Client: The target is a C-type lectin domain of mouse macrophage mannose receptor 1: KTSMCFKLYAKGKHEKKTWFESRDFCKAIGGELASIKSKDEQQVIWRLITSSGSYHELFWLGLTYGSPSEGFTWSDGSPVSYENWAYGEPNNYQNVEYCGELKGDPGMSWNDINCEHLNNWICQ

The starting binder is a nanobody: EVQLVESGGGLVQPGRSLTLSCAASGFTSSIIVIGWYRQAPGKQRELVAAIIYGHPEYADSVKGRFTISRDNAKNSIYLQMNSLRPEDTALYYCAALLTGERDFYWGQGTQVTVSS

Co-folded model of the target and the binder:
């Protein structure tokens, strides 16, 4: 069965989480950090952002850097095939842990950033 | 070995209250998630309330009625369940996730039955 159920967690500054904390949060509630595996899934998330008024917010996705040979993968273990990286991204340095965030604007672009940054997040 | 032991379940009438307790012992690292999950017959196990990185989270169906709390001195967590409904009938499990681990530890469960 195809499920396109996503839930946005747009929080005030003190309630934002690192990528790791966001992953564990999603697991604790029975889900995973969101993966975007098609343009259709991207549009579902865009509609949630617009309906919730979360314009220009940044959200952790399940994107994490595995290794030079693997590159970015989804936290559910699947490879990244559909991509929507922002121009010039990913620009990670191989010796730093990087994770992927989504910018909540019409472009819905992805950016790689240090996993320890505090962000909003999306579970699926 | 990690052990999670629930207590406090029982039979109660609708509208009444119960407090569940969970004693946690044997952890090898910090607990980052600890909380209560429940499973009704024929249904999947679902979150009730958990403390996730120090912050309580609740299922929508129990918000305003249930309160999770933790007593670090006793290594115990509690679930105060008020205004119980027949729909709250389930086997309630205490569960924990430790730093650096992928799998939750689960208790044996304590039965809560709400009926007249």
């Amino acid at each position: 069965k195809t499920s396109m159920c996503f839930k946005l967690y747009a929080k005030g500054k003190h309630e934002k989480k690192t990528w790791f904390e966001s992953r564990d949060f999603c697991k604790a509630i029975g889900g995973e950090l969101a993966s975007i595996k098609s343009k259709d899934e991207q549009q579902v998330i865009w509609r949630l952002i617009t309906s919730s008024g979360s314009y220009h917010e940044l959200f952790w996705l399940g994107l994490t850097y595995g290794s030079p040979s693997e590159g970015f993968t989804w936290s559910d273990g699947s490879p990244v095939s559909y991509e929507n990286w922002a121009y010039g991204e990913p620009n990670n340095y191989q010796n730093v842990e990087y994770c992927g965030e989504l910018k909540g604007d019409p472009g819905m672009s992805w950016n790689d950033i240090n996993c320890e940054h505090l962000n909003n997040w999306i579970c699926q | 070995e990690v052990q999670l032991v629930e207590s406090g379940g029982g039979l109660v009438q609708p509208g009444r209250s119960l407090t569940l307790s969970c004693a946690a012992s044997g952890f090898t690292s910090s607990i980052i998630v600890i909380g209560w999950y429940r499973q009704a017959p024929g249904k999947q196990r679902e979150l009730v309330a958990a403390i996730i990185y120090g912050h309580p989270e609740y299922a929508d169906s129990v918000k305003g009625r249930f309160t999770i709390s933790r007593d670090n001195a006793k290594n115990s967590i509690y679930l105060q369940m008020n205004s119980l409904r027949p729909e709250d009938t389930a086997l309630y499990y205490c569960a924990a996730l430790l730093t650096g681990e992928r799998d939750f530890y689960w208790g044996q469960g304590t039965q809560v039955t709400v009926s007249s």

Where do they meet?

Consultant: On a helical surface. Numbering runs sequentially along each chain, without an antibody scheme. The target's Phe25, Ala28 and Ile29 form a nonpolar patch beside its charged Glu21, Asp24 and Lys27. All structures and effects on binding here are computed predictions, not measurements.

Client: What happens to the binder with tyrosine in place of Val33 and tryptophan in place of Phe104?

Consultant: Predicted binding is greatly reduced. Val33 in CDR1 and Phe104 in CDR3 both rest against the target's Ala28, and the variant has no reliable placement. Larger rings may crowd that spot, though neither edit is tested alone.

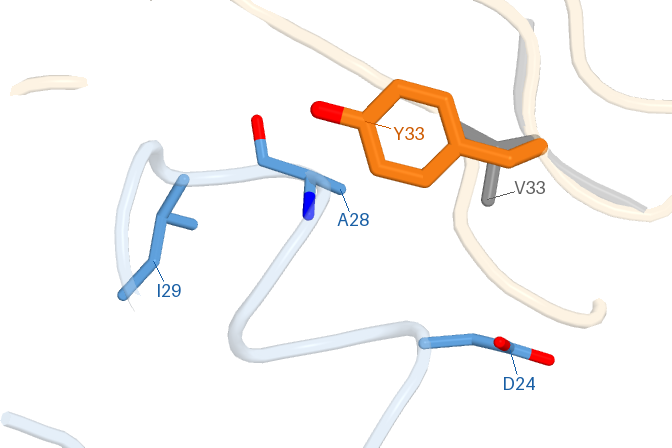
Tyrosine (orange) in place of Val33 (gray), overlaid on the earlier pose, with target Asp24, Ala28 and Ile29 in blue. Dashes in these pictures mark polar contacts in a single prediction; the text counts only contacts that most of the models share.

Client: And threonine in place of Ile32, arginine in place of Ile52 and isoleucine in place of Tyr53?

Consultant: They sharply reduce predicted binding, leaving the pose uncertain. Ile32 only grazes target Asp24, but in CDR2, Ile52 covers target Phe25 and Ala28, while Tyr53 lies against target Glu21 and hydrogen-bonds to Asp24. Adding charge to the nonpolar patch and losing that bond could both hurt.

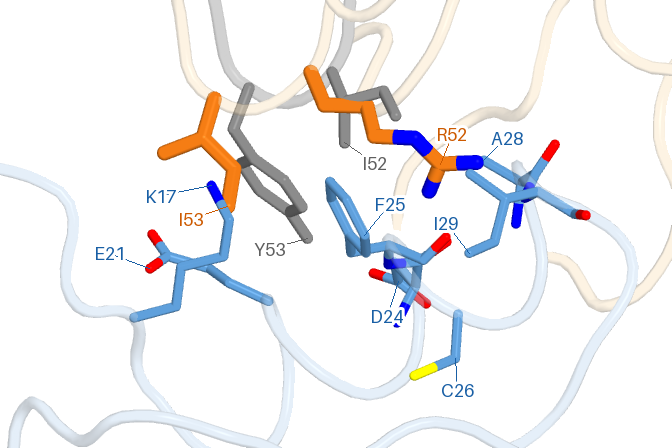
Arginine in place of Ile52 and isoleucine in place of Tyr53, overlaid on the earlier pose near target Asp24 and Phe25.

Client: What about valine in place of Glu57?

Consultant: That alone greatly reduces predicted binding. Glu57, in CDR2, leans on target Phe25. Valine may be too short to do the same, but without a dependable pose the cause stays unclear.

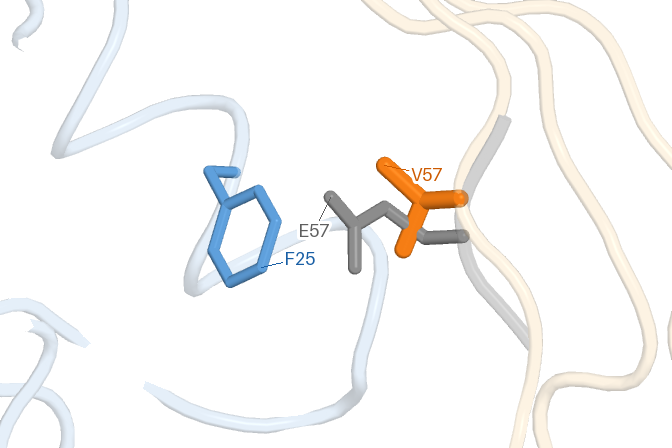
Valine in place of Glu57, beside target Phe25.

Client: Leucine in place of Tyr53, valine in place of Arg102 and isoleucine in place of Phe104?

Consultant: Predicted binding is again much reduced, with no settled pose. The edits remove a like-charge pairing between CDR3's Arg102 and target Lys27, but also the rings that meet target Asp24 and Ala28, which probably costs more.

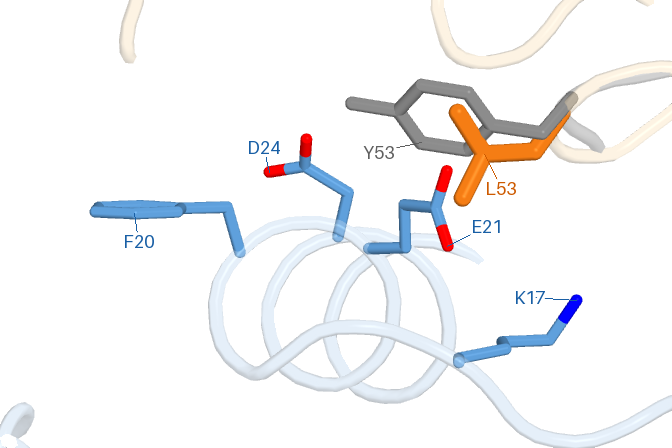
Leucine in place of Tyr53, overlaid on the earlier pose near target Glu21 and Asp24.

Client: How about arginine in place of Leu97 and tryptophan in place of Arg102?

Consultant: The pair strongly reduces predicted binding. In CDR3, Leu97 brushes target Asp24 and Arg102 sits near target Lys27. The bulky replacements may not fit, although the variant's own contacts are unresolved.

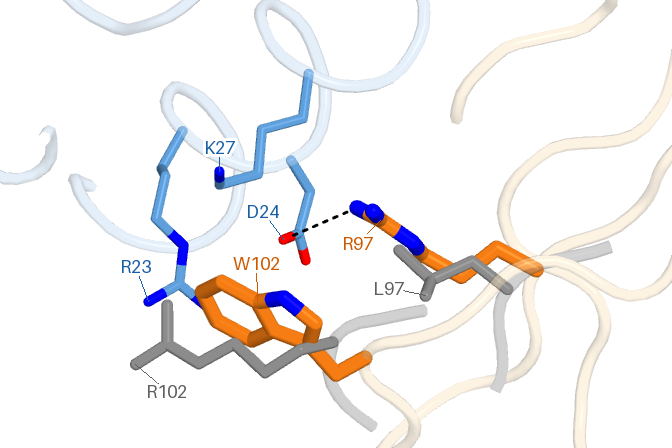
Arginine in place of Leu97 and tryptophan in place of Arg102, with target Arg23, Asp24 and Lys27.

Client: Lysine in place of Ile52, with glycine in place of Leu97?

Consultant: Predicted binding is heavily reduced, and no clear pose emerges. Lysine would bring charge to target Phe25 and Ala28, while glycine removes a side chain near target Asp24 and may loosen CDR3.

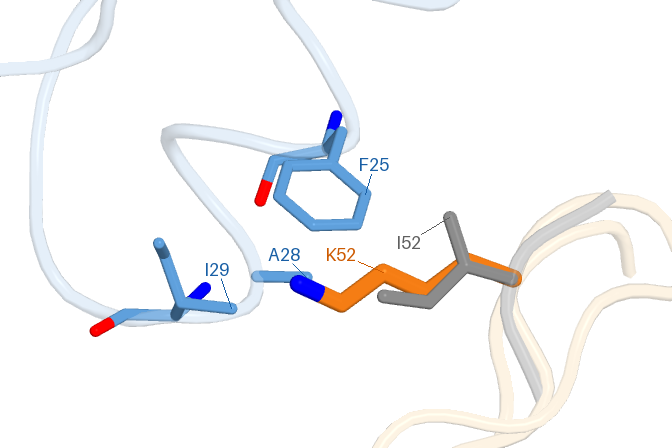
Lysine in place of Ile52, overlaid on the earlier pose near target Phe25, Ala28 and Ile29.

Client: What of valine in place of Ile52, leucine in place of Glu57 and glutamate in place of Arg102?

Consultant: Predicted binding is reduced, though less severely. Ile52 and Glu57 both touch target Phe25, so that packing may suffer, while glutamate might compensate near target Lys27. The placement is too uncertain to confirm either idea.

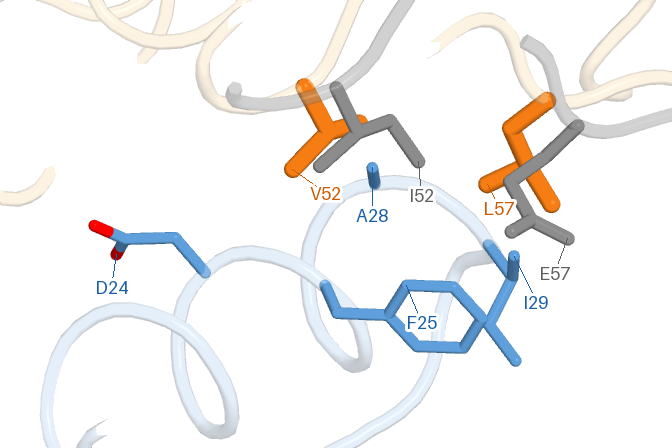
Valine in place of Ile52 and leucine in place of Glu57, with target Phe25 and Ala28.

Client: And valine in place of Glu57 together with methionine in place of Phe104?

Consultant: This greatly reduces predicted binding and gives no trustworthy pose. The original residues meet target Phe25 and Ala28 respectively. The valine is harmful by itself, and flexible methionine does not rescue it.

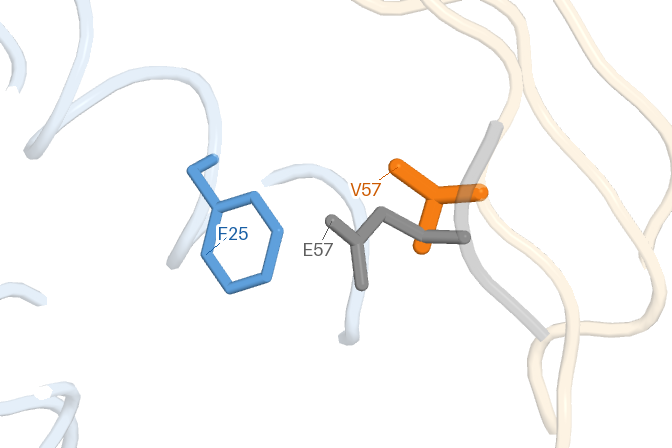
Valine in place of Glu57, next to target Phe25.

Client: Phenylalanine in place of both Val33 and Tyr53?

Consultant: Predicted binding is sharply reduced, so the start remains the running best. The pose is unresolved, but a ring at 33 may crowd target Ala28, and phenylalanine at 53 lacks the hydroxyl for bonding to target Asp24.

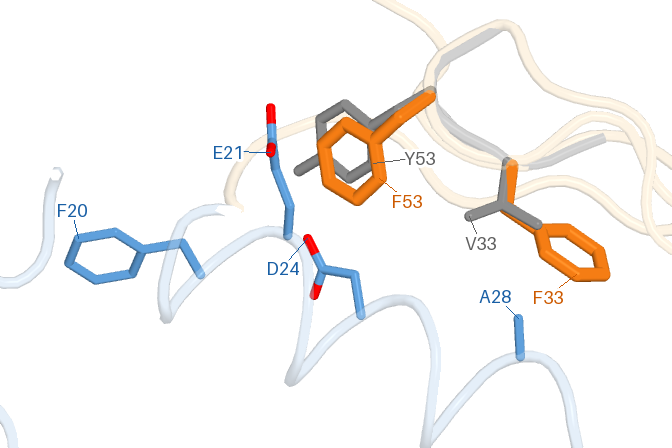
Phenylalanine in place of Val33 and Tyr53, overlaid on the earlier pose near target Asp24 and Ala28.

Client: What does leucine in place of Arg102 do?

Consultant: It improves predicted binding, and this variant becomes the running best. Arginine holds a positive charge near target Lys27, whereas neutral leucine only skims target Arg23 and Lys27. The gain probably comes from relieving repulsion.

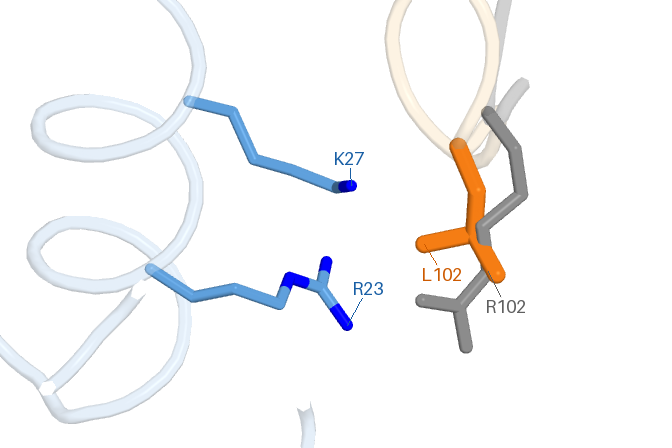
Leucine in place of Arg102, with target Arg23 and Lys27.

Client: On that background, arginine in place of Ser30 and phenylalanine in place of Ile52?

Consultant: Predicted binding is much reduced, without a reliable pose. Ser30 in CDR1 has no lasting contact, so suspicion falls on the ring, which may be too large for Ile52's place against target Phe25 and Ala28.

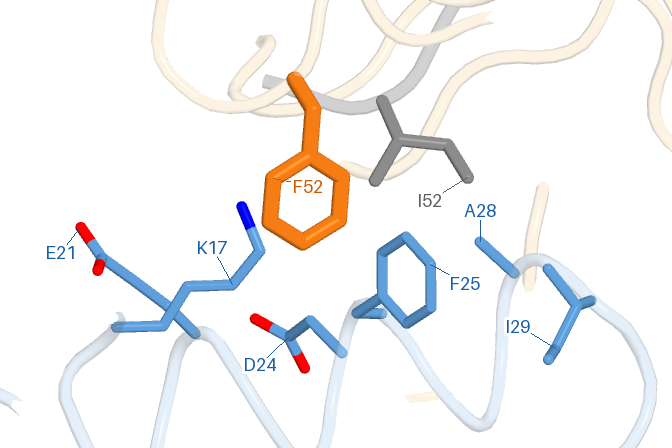
Phenylalanine in place of Ile52, near target Phe25 and Ala28.

Client: Arginine in place of each of Ser30, His55 and Thr99?

Consultant: Predicted binding is improved, and all three edits join the running best. None of the old residues holds a steady contact, nor do Arg30 and Arg99. Arg55 in CDR2, however, reaches target Glu15 and forms a salt bridge. That is a plausible explanation, though no variant isolates it.

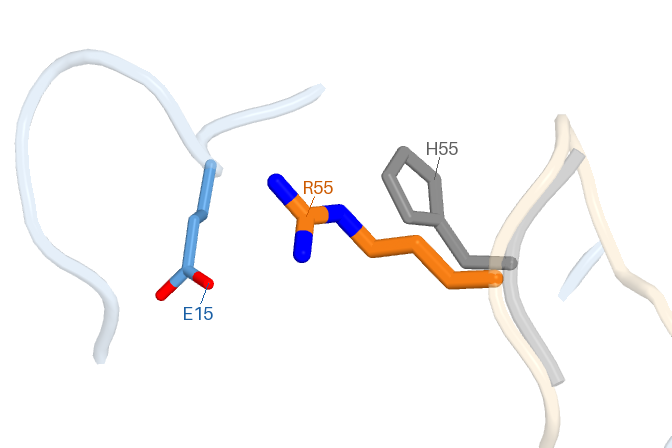
Arginine in place of His55, with target Glu15.

Client: How about valine in place of Ile32 and aspartate in place of Leu102?

Consultant: Together they improve predicted binding, and both are carried forward. Leu102, which by now rests on target Arg23, gives way to a salt bridge with it, and the binder's Glu101 gains a backbone hydrogen bond to the same arginine. Valine touches target Asp24 more lightly than Ile32 does. Charge pairing likely helps, but the two edits cannot be separated.

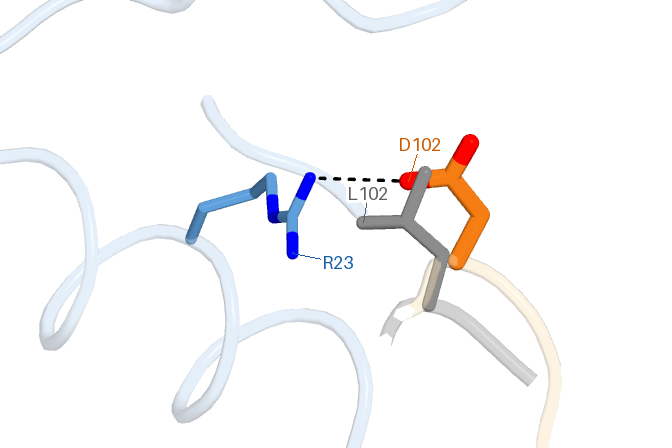
Aspartate in place of Leu102, with target Arg23.

Client: Arginine in place of Val33, histidine in place of Tyr53 and tyrosine in place of Arg55?

Consultant: Predicted binding is greatly reduced, and the placement becomes uncertain. The edits probably disturb the packing on target Ala28, the hydrogen bond to target Asp24 and the salt bridge to target Glu15 all at once.

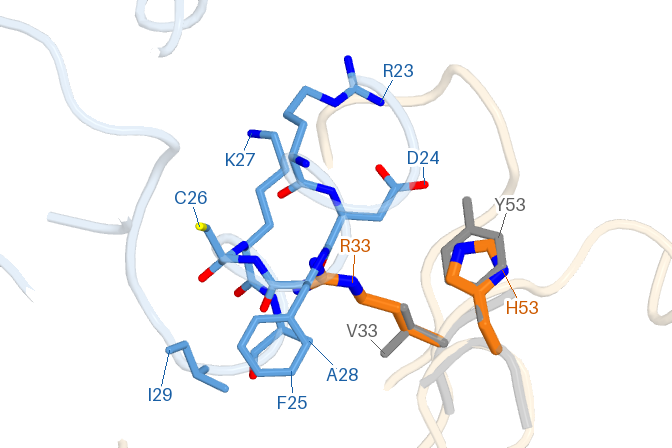
Arginine in place of Val33 and histidine in place of Tyr53, overlaid on the earlier pose near target Asp24 and Ala28.

Client: What about just valine in place of Ile52?

Consultant: Predicted binding is essentially unchanged, and the running best keeps isoleucine. Valine still meets target Phe25, although both it and the binder's Phe104 lose their packing against target Ala28. A slightly smaller nonpolar side chain seems tolerated.

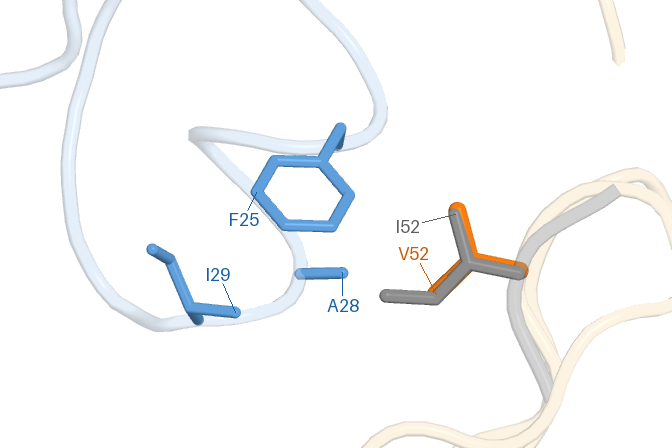
Valine in place of Ile52, with target Phe25, Ala28 and Ile29.

Client: And just phenylalanine in place of Ile52?

Consultant: That strongly reduces predicted binding. The ring touches target Lys17, Glu21, Asp24 and Phe25 but leaves Ala28. Meanwhile the binder's Val33 loses target Ala28, its Leu47 loses target Ile29, and its Arg55 loses the salt bridge. The extra bulk appears to shift the binder off its other contacts.

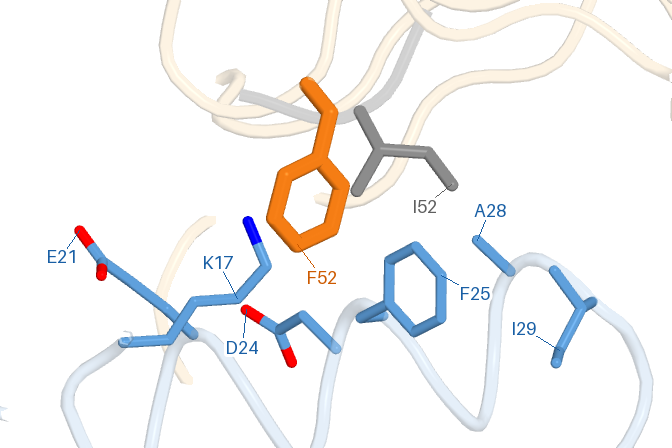
Phenylalanine in place of Ile52, with target Lys17, Glu21, Asp24 and Phe25.

Client: Which variant is best overall?

Consultant: The one carrying Arg30, Val32, Arg55, Arg99 and Asp102: EVQLVESGGGLVQPGRSLTLSCAASGFTSRIVVIGWYRQAPGKQRELVAAIIYGRPEYADSVKGRFTISRDNAKNSIYLQMNSLRPEDTALYYCAALLRGEDDFYWGQGTQVTVSS

Its predicted binding is greatly improved over the start, with moderate confidence in the modelled interface.

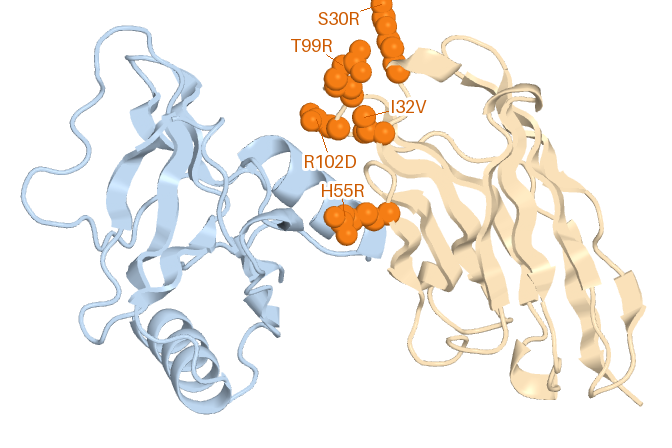
The final complex, target pale blue and binder pale orange, with side chains that differ from the start as orange spheres.

Client: So what does this target want from a binder?

Consultant: The predictions favor a snug nonpolar center with complementary charges around it. The binder's Val33, Ile52, Phe104 and framework Leu47 cover the target's Phe25, Ala28 and Ile29, while framework Tyr37 hydrogen-bonds to that alanine's backbone. Binder position 52 suits a compact aliphatic side chain, isoleucine or valine. Around that center, the predictions favor keeping Tyr53 for target Asp24 and Glu57 against target Phe25, with a positive residue at 55 for target Glu15 and a negative one at 102 for target Arg23.

The clearest things to avoid in the binder are phenylalanine at 52, valine at 57 and arginine at 102. Bulk at 33, positive charge at 52 and replacing Tyr53 or Phe104 also look unfavorable, though that evidence comes only from combined edits.